Editing a minibinder against a c-type cytochrome

The starting design is a 66-residue minibinder that lays a long N-terminal loop and two helices against a c-type cytochrome from Rhodobacterales. All structures and binding outcomes here are computed, not measured.

Target sequence: MPRLTRASALIGLITMATAALAHQNVQNPAVQARMDNMTAMARQMEVIGTMARGETAFDAEAANAALDRISSQANRIVDLFEAPETDPQSEARAGIWENFGNFSNRAMELELLAAELAGTVEDRATLVAALRRVGASCSGCHEDYRINRD

Starting design: DFLDEDFADIDWFDEEVNREFFKEYLENVNDPDAREEARRVFKALFPDDDDPDAFDRALEEYLAEQ

Folding the sequences together gives this model.
């Protein structure tokens, strides 16, 4: 029993490191730029998410700055995806370009939402409200336009 | 051009996900300020719930599990 628990923890750690290395093999610079922008937004979501979970100290100024950065990065999405560039490592569905008007509207909605929420975080409740609204925009777009990996 | 992102992949439309997240705010509910914060967080997580007793029921369920 204890040995199986230790082996499971080690396997989990190795799996995480392998996944990070796989994304380093992107060859198309346009696809790399999209991934860098999504990574930058994910890091800002982590800033507000870890505050909301109590993993880092609450800081209203830092949370509002993270929302502003998410808005700026969302502003770049339409331009980054305009050309239907491909790469074997890309997770983008072809539906993005079949429905680019809808895709572009989703990106613009995220930009405007994050800009609206920047400056509104005053306590943990307003932080959680912002996290929920921005996060729902992220997951909704991903459900329609990102390859499903479970 | 998408990556797995822990907070960007949370399904905030899933009521059970929000319920589990909410429990983190109930650890100090004997403190009146903490209870009021939890009430505001509940409203933030369940903004469409118009039942005036919903927070109190969620608190009772949490306490019964302890």
């Amino acid at each position: 029993m204890p040995r199986l628990t230790r082996a499971s923890a080690l396997i989990g750690l190795i799996t995480m490191a392998t996944a990070a290395l796989a994304h380093q093999n992107v060859q198309n610079p346009a696809v790399q730029a999209r991934m860098d922008n999504m990574t930058a937004m994910a890091r800002q979501m982590e800033v507000i998410g870890t505050m909301a979970r109590g993993e880092t100290a609450f800081d209203a100024e830092a949370a509002n700055a993270a929302l502003d950065r998410i808005s700026s990065q969302a502003n770049r999405i339409v331009d980054l995806f305009e050309a239907p560039e491909t790469d074997p490592q890309s997770e983008a569905r072809a539906g993005i370009w079949e429905n680019f008007g809808n895709f572009s509207n989703r990106a613009m909605e995220l930009e405007l939402l994050a800009a609206e929420l920047a400056g509104t975080v005053e306590d943990r409740a307003t932080l959680v409200a912002a996290l929920r609204r921005v996060g729902a925009s992220c997951s909704g777009c991903h459900e329609d336009y990102r390859i499903n990996r479970d | 051009d998408f990556l797995d992102e822990d907070f960007a992949d949370i399904d905030w439309f899933d009521e059970e996900v929000n319920r589990e997240f909410f429990k983190e705010y109930l650890e100090n509910v004997n403190d009146p300020d903490a209870r009021e914060e939890a009430r505001r967080v509940f409203k933030a997580l369940f903004p469409d719930d118009d039942d005036p007793d919903a927070f109190d029921r969620a608190l009772e369920e949490y306490l019964a599990e302890q």

In the binder's loop, Phe2 sits among target residues including Met38, Phe81 and Ile96. Binder Phe7 lies along the target helix bearing Met45 and Arg53, while binder Trp12 and Phe13 rest on another, between Leu131 and Ala136. The binder's first helix brings Phe21 and Glu24 to target Arg53, and its second sets Val41, Ala44 and Leu45 around target Val128. Each candidate is made from, and compared with, the best design so far, called the parent sequence.

Briefly, what does F13N do to binding? It improves it, by prediction. Binder Phe13 simply leans on target Ala136, whereas asparagine keeps that contact and hydrogen-bonds to the alanine's backbone, which may suit this spot better. Binder Glu24 and Glu37 also gain salt bridges to target Arg53 and Arg124, respectively. F13N enters the parent sequence.

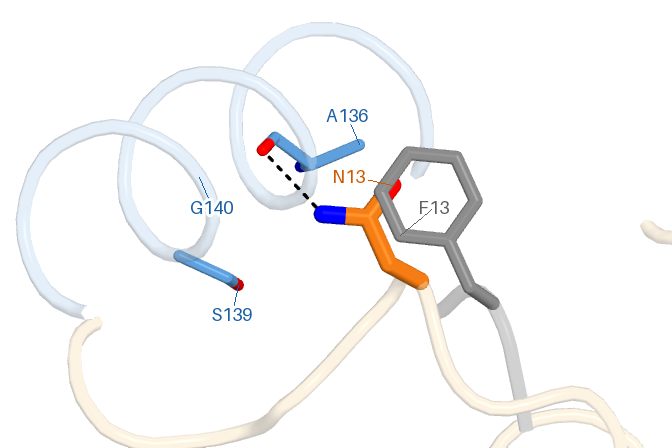
F13N is shown with the old side chain in gray, the new one in orange, and target Ala136, Ser139 and Gly140 in blue. Dashes in these pictures mark polar contacts in a single prediction; a bond that most other predictions lack is treated as absent in the text.

Does the A8M candidate gain or lose affinity for the target? Neither; predicted affinity is about the same. In the binder's loop, methionine reaches beyond target Ala42 to Met41, Met45, Cys138 and His142. Losses elsewhere, including the salt bridge from binder Glu37 to target Arg124, may offset the added packing. The edit is not kept.

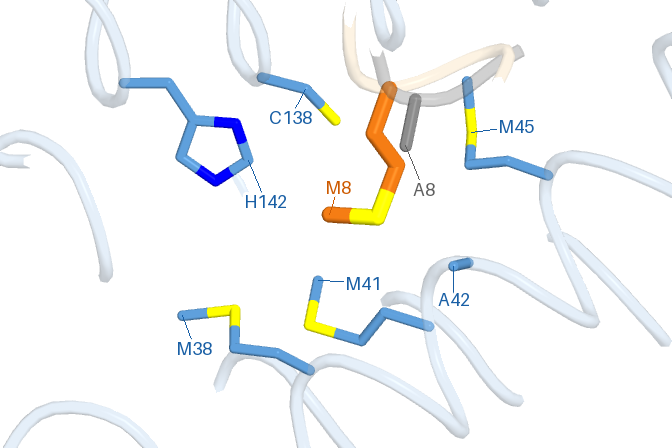
A8M is shown with target Met38, Met41, Ala42, Met45, Cys138 and His142.

Is F7R a help, a hindrance, or neither? A predicted hindrance. Binder Phe7 covers target Met45, Glu46, Gly49, Thr50 and Arg53, but arginine finds no lasting contact, and binder Glu24 loses its salt bridge. A flexible, charged side chain is probably a poor substitute for a ring lying over the small glycine. Phe7 stays.

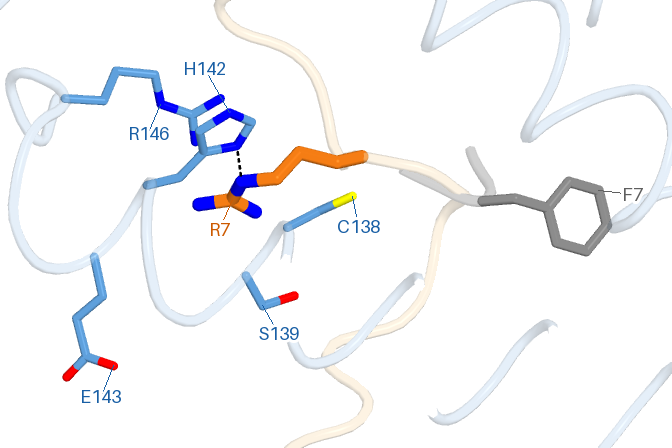
F7R is shown with target Cys138, His142, Glu143 and Arg146, the old binder laid onto the new pose.

What is the effect of F2T/L45Q/P47E on binding? It is predicted to impair it severely. Polar side chains replace binder Phe2 near target Met38 and Phe81, binder Leu45 on target Val128, and binder Pro47 on target Arg132. The candidate cannot be placed reliably. Lost nonpolar packing is a plausible cause, though no single edit can be blamed, and none is kept.

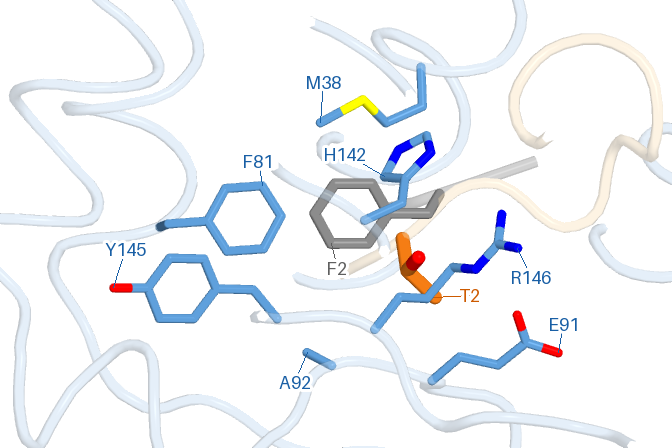
F2T is shown with target Met38, Phe81, Glu91, Ala92, His142, Tyr145 and Arg146.

Does F2R/E5W/N13D gain or lose affinity? It loses predicted affinity, and the binder shifts position. Its Arg2 leaves the phenylalanine's site for a salt bridge with target Glu55, close to the like charge of target Arg53. Binder Trp5 meets that arginine instead of target Ala42, and binder Asp13, lacking asparagine's side-chain donor, loses the hydrogen bond to target Ala136. These effects cannot be separated, and all three edits are dropped.

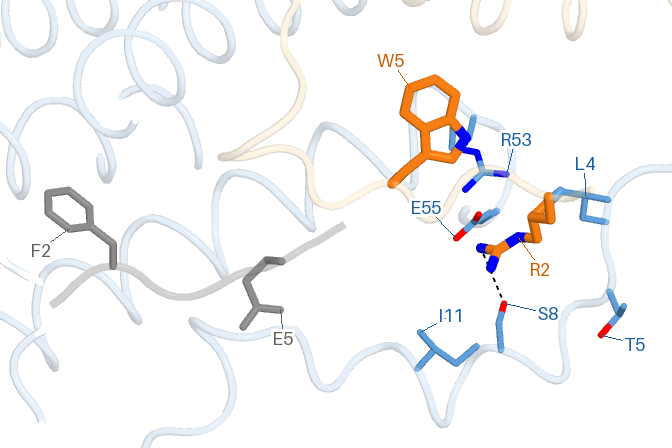
F2R/E5W is shown with target Leu4, Thr5, Ser8, Ile11, Arg53 and Glu55, the old binder laid onto the new pose.

What is the verdict on W12F: help, hindrance, or neither? Neither, really, in the prediction. The smaller ring in the binder's loop covers the same target residues, Leu131, Arg132, Gly135 and Ala136, suggesting that tryptophan's extra bulk adds little. The parent sequence is unchanged.

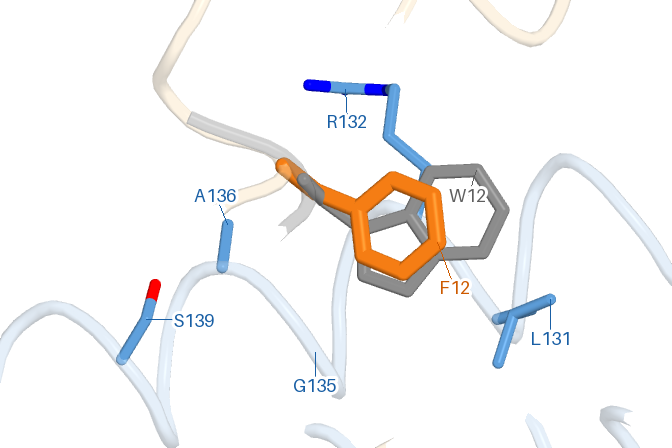
W12F is shown with target Leu131, Arg132, Gly135, Ala136 and Ser139.

How does E5F/A44L/L45E affect binding? It sharply impairs modelled binding, leaving no dependable arrangement of the complex. In the parent sequence, Glu5 touches target Ala42, while Ala44 and Leu45 meet target Val128. Enlarging the alanine may crowd that nonpolar patch, and glutamate would bring a charge onto it, but no edit is isolated. The candidate is set aside.

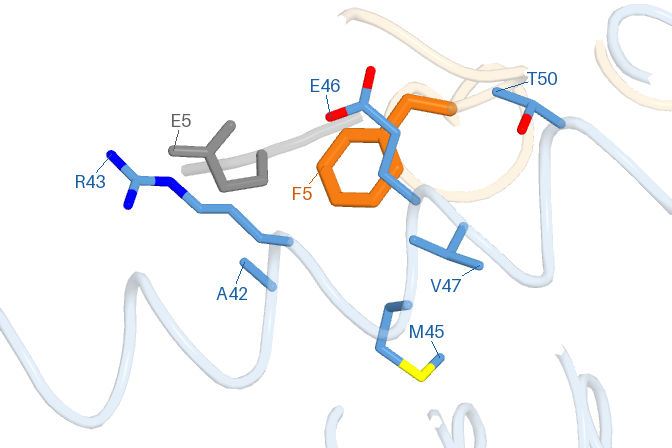
E5F is shown with target Ala42, Arg43, Met45 and Glu46, the candidate laid onto the earlier design's pose.

Does affinity rise or fall with F21A? It is predicted to fall steeply. Binder Phe21 spans target Arg53 and Val128, on separate helices, and alanine reaches neither. Binder Trp12 and Asn13 also lose their packing against target Ala136. The ring seems to steady the wider interface, and it is retained.

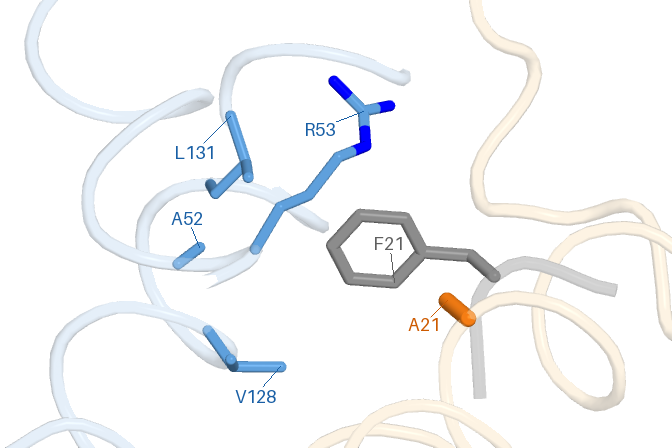
F21A is shown with target Ala52, Arg53, Val128 and Leu131.

Would E5R/W12F/E15P help, hinder, or do neither? It is expected to help. Binder Arg5 has no regular partner, but the edit removes a negative charge near target Glu46. Binder Phe12 keeps the tryptophan's contacts, and Pro15, which makes no stable contact, may stiffen the start of the binder's first helix. Since W12F alone is neutral, the gain probably involves the other edits. All three join the parent sequence.

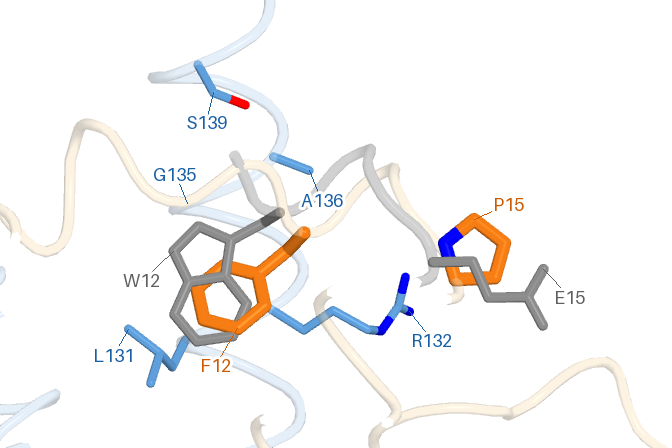
W12F/E15P is shown with target Leu131, Arg132, Gly135, Ala136 and Ser139.

In short, what does F7L do to binding? It greatly impairs predicted binding. Of the target stretch from Met45 to Arg53 that binder Phe7 covers, leucine holds only Met45. Being nonpolar is apparently not enough here; the breadth of the flat ring seems to matter. The edit is discarded.

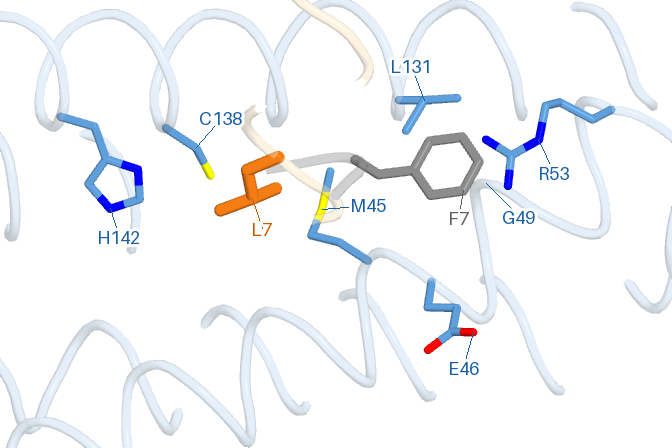
F7L is shown with target Met45, Glu46, Gly49, Arg53 and Leu131.

Does the L45F candidate gain or lose affinity? It loses computed affinity. The ring on the binder's second helix keeps target Val128 and adds Arg132, but binder Phe21 loses its contact with that valine as binder Tyr25 gains one. The extra bulk may disturb how the helices sit. Leu45 remains.

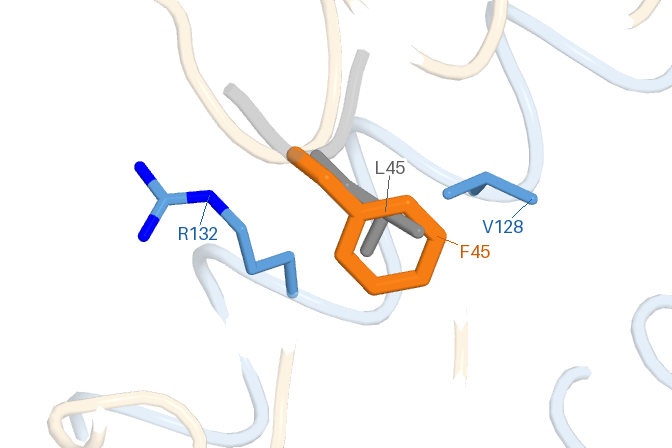
L45F is shown with target Val128 and Arg132.

Is L3I/D11V/A44Y a help, a hindrance, or neither? A large predicted hindrance, with no trustworthy placement on the target. Valine cannot reproduce a side-chain hydrogen bond from binder Asp11 to target Ser139, and tyrosine may not fit where binder Ala44 meets target Val128 and Ala129. Binder Leu3 bonds to target Arg53 through its backbone, as isoleucine could in principle. The cause is unresolved, and nothing carries forward.

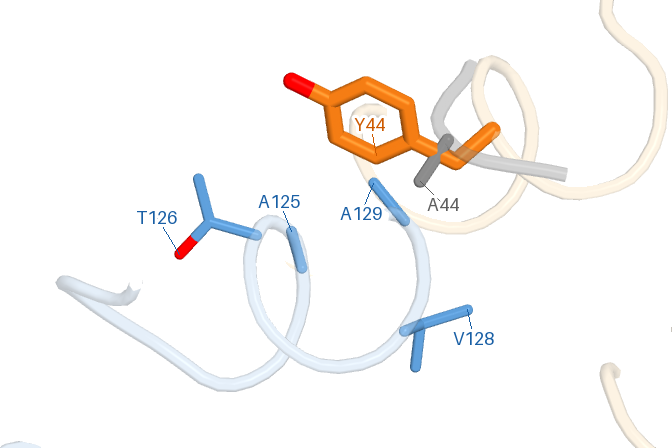
A44Y is shown with target Ala125, Thr126, Val128 and Ala129.

What does E24L mean for binding? A predicted improvement. Binder Glu24 gives up its salt bridge with target Arg53, and leucine packs against that arginine instead, plausibly along its nonpolar stem. Hydrogen bonds appear from binder Asn28 to the same arginine's backbone and from binder Asp9 to target His142, although binder Tyr25 loses its bond to target Ala52. E24L becomes part of the parent sequence.

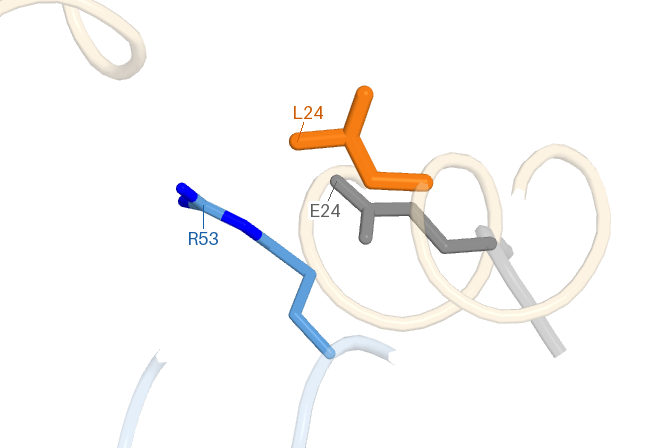
E24L is shown with target Arg53.

Is affinity gained or lost with F21I? Lost, according to the prediction. Binder Phe21 now rests against target Ala52, Arg53 and Leu131, which isoleucine only grazes, and binder Asp9 loses its bond to target His142. As with alanine, insufficient reach is a likely reason. Phe21 is kept.

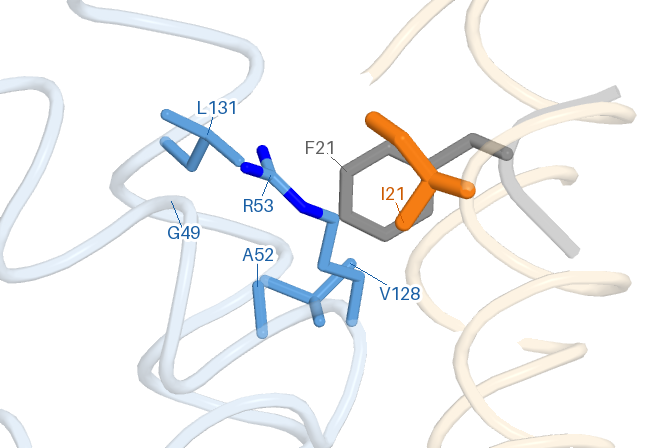
F21I is shown with target Gly49, Ala52, Arg53, Val128 and Leu131.

Does I10S help, hinder, or do neither? Neither, as modelled. Both side chains at this binder loop position merely brush target Gly135 and Ser139, which may explain the tolerance. New contacts elsewhere, including a salt bridge from binder Arg5 to target Glu55, bring no clear benefit. The parent sequence stands.

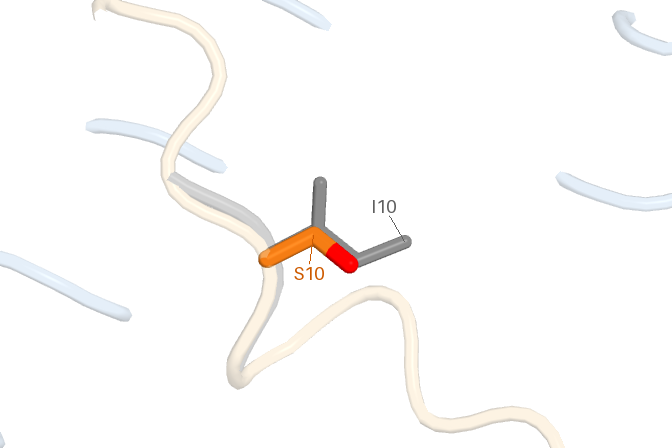
I10S is shown with no target residue close enough to be drawn.

How does binding respond to F7V/N13M/V41M? It is predicted to weaken greatly. Binder Val7 retains target Met45 and Glu46 but misses Gly49, Thr50 and Arg53. Binder Met13 adds packing against target Arg132 and Ala136, and binder Met41 adds target Arg124. Losing the ring is a likely contributor, given F7R and F7L, though the methionines may share the blame. All three edits are left behind.

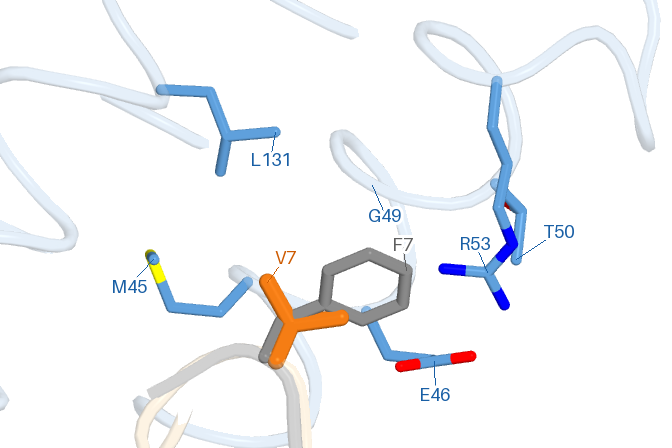
F7V is shown with target Met45, Glu46, Gly49, Thr50, Arg53 and Leu131.

Does D6L/N28R/V41Y gain or lose affinity? It loses a great deal of predicted affinity, and its position on the target becomes uncertain. Binder Asp6 only skims target Ala42. Replacing binder Asn28 risks its hydrogen bond and puts a positive charge near target Arg53, while tyrosine may overfill the space binder Val41 occupies against target Ala125 and Val128. These remain inferences, and no edit is adopted.

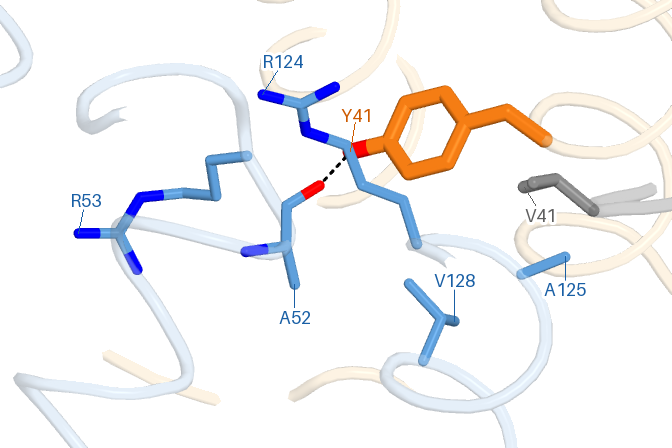
V41Y is shown with target Ala52, Arg53, Arg124, Ala125 and Val128.

What is the verdict on L45Y: help, hindrance, or neither? A major hindrance to predicted binding. Tyrosine still touches target Val128, but binder Phe21 loses target Ala52 and Leu131, and binder Phe7 loses target Thr50. As with L45F, a ring here seems to unsettle packing elsewhere. Leucine stays.

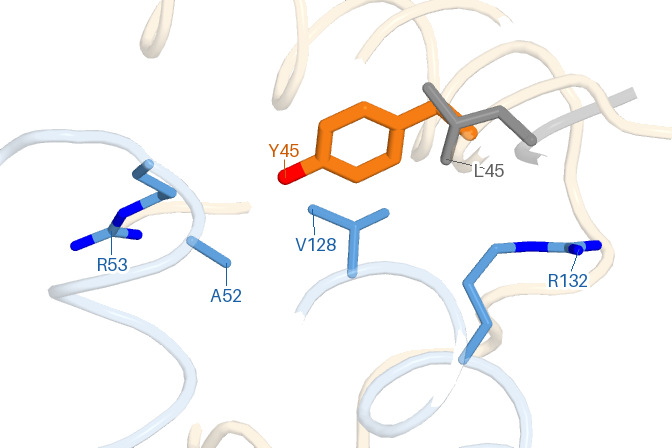
L45Y is shown with target Ala52, Arg53, Val128 and Arg132.

The best design overall carries E5R/W12F/F13N/E15P/E24L. It is predicted to bind far better than the starting design, with a confidently modelled interface.

Final design: DFLDRDFADIDFNDPEVNREFFKLYLENVNDPDAREEARRVFKALFPDDDDPDAFDRALEEYLAEQ

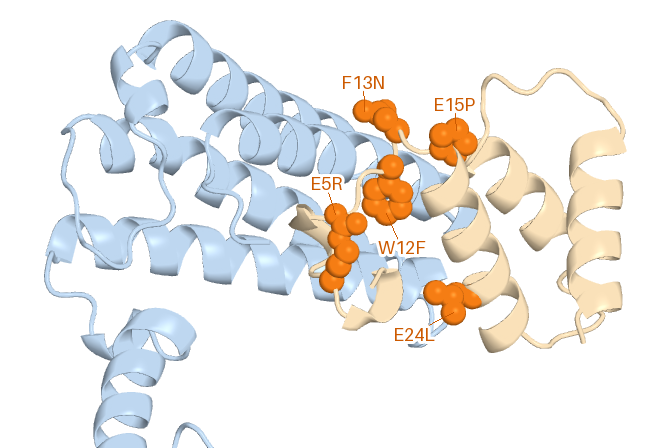
The final complex is shown with the target in pale blue, the binder in pale orange, and side chains that differ from the start as orange spheres.

What does this target want from a binder? The predictions favor aromatic rings at binder positions 7 and 21: Phe7 along the target helix from Met45 to Arg53, and Phe21 bridging target Ala52, Arg53 and Leu131. At binder position 12, either phenylalanine or tryptophan covers target Leu131, Arg132 and Gly135. Around these rings, the predictions prefer asparagine to phenylalanine at binder position 13, and leucine packing against target Arg53 to a salt bridge at position 24. Binder Arg5 and Pro15 are supported only as part of a combination.

On the binder's second helix, the predictions favor the modest nonpolar side chains of Val41, Ala44 and Leu45 around target Val128. They argue against replacing binder Phe7 or Phe21 with the nonaromatic residues tried, and against a ring at position 45. Bulk at binder positions 41 and 44 and polarity at 45 also look best avoided, though that evidence comes only from combined edits.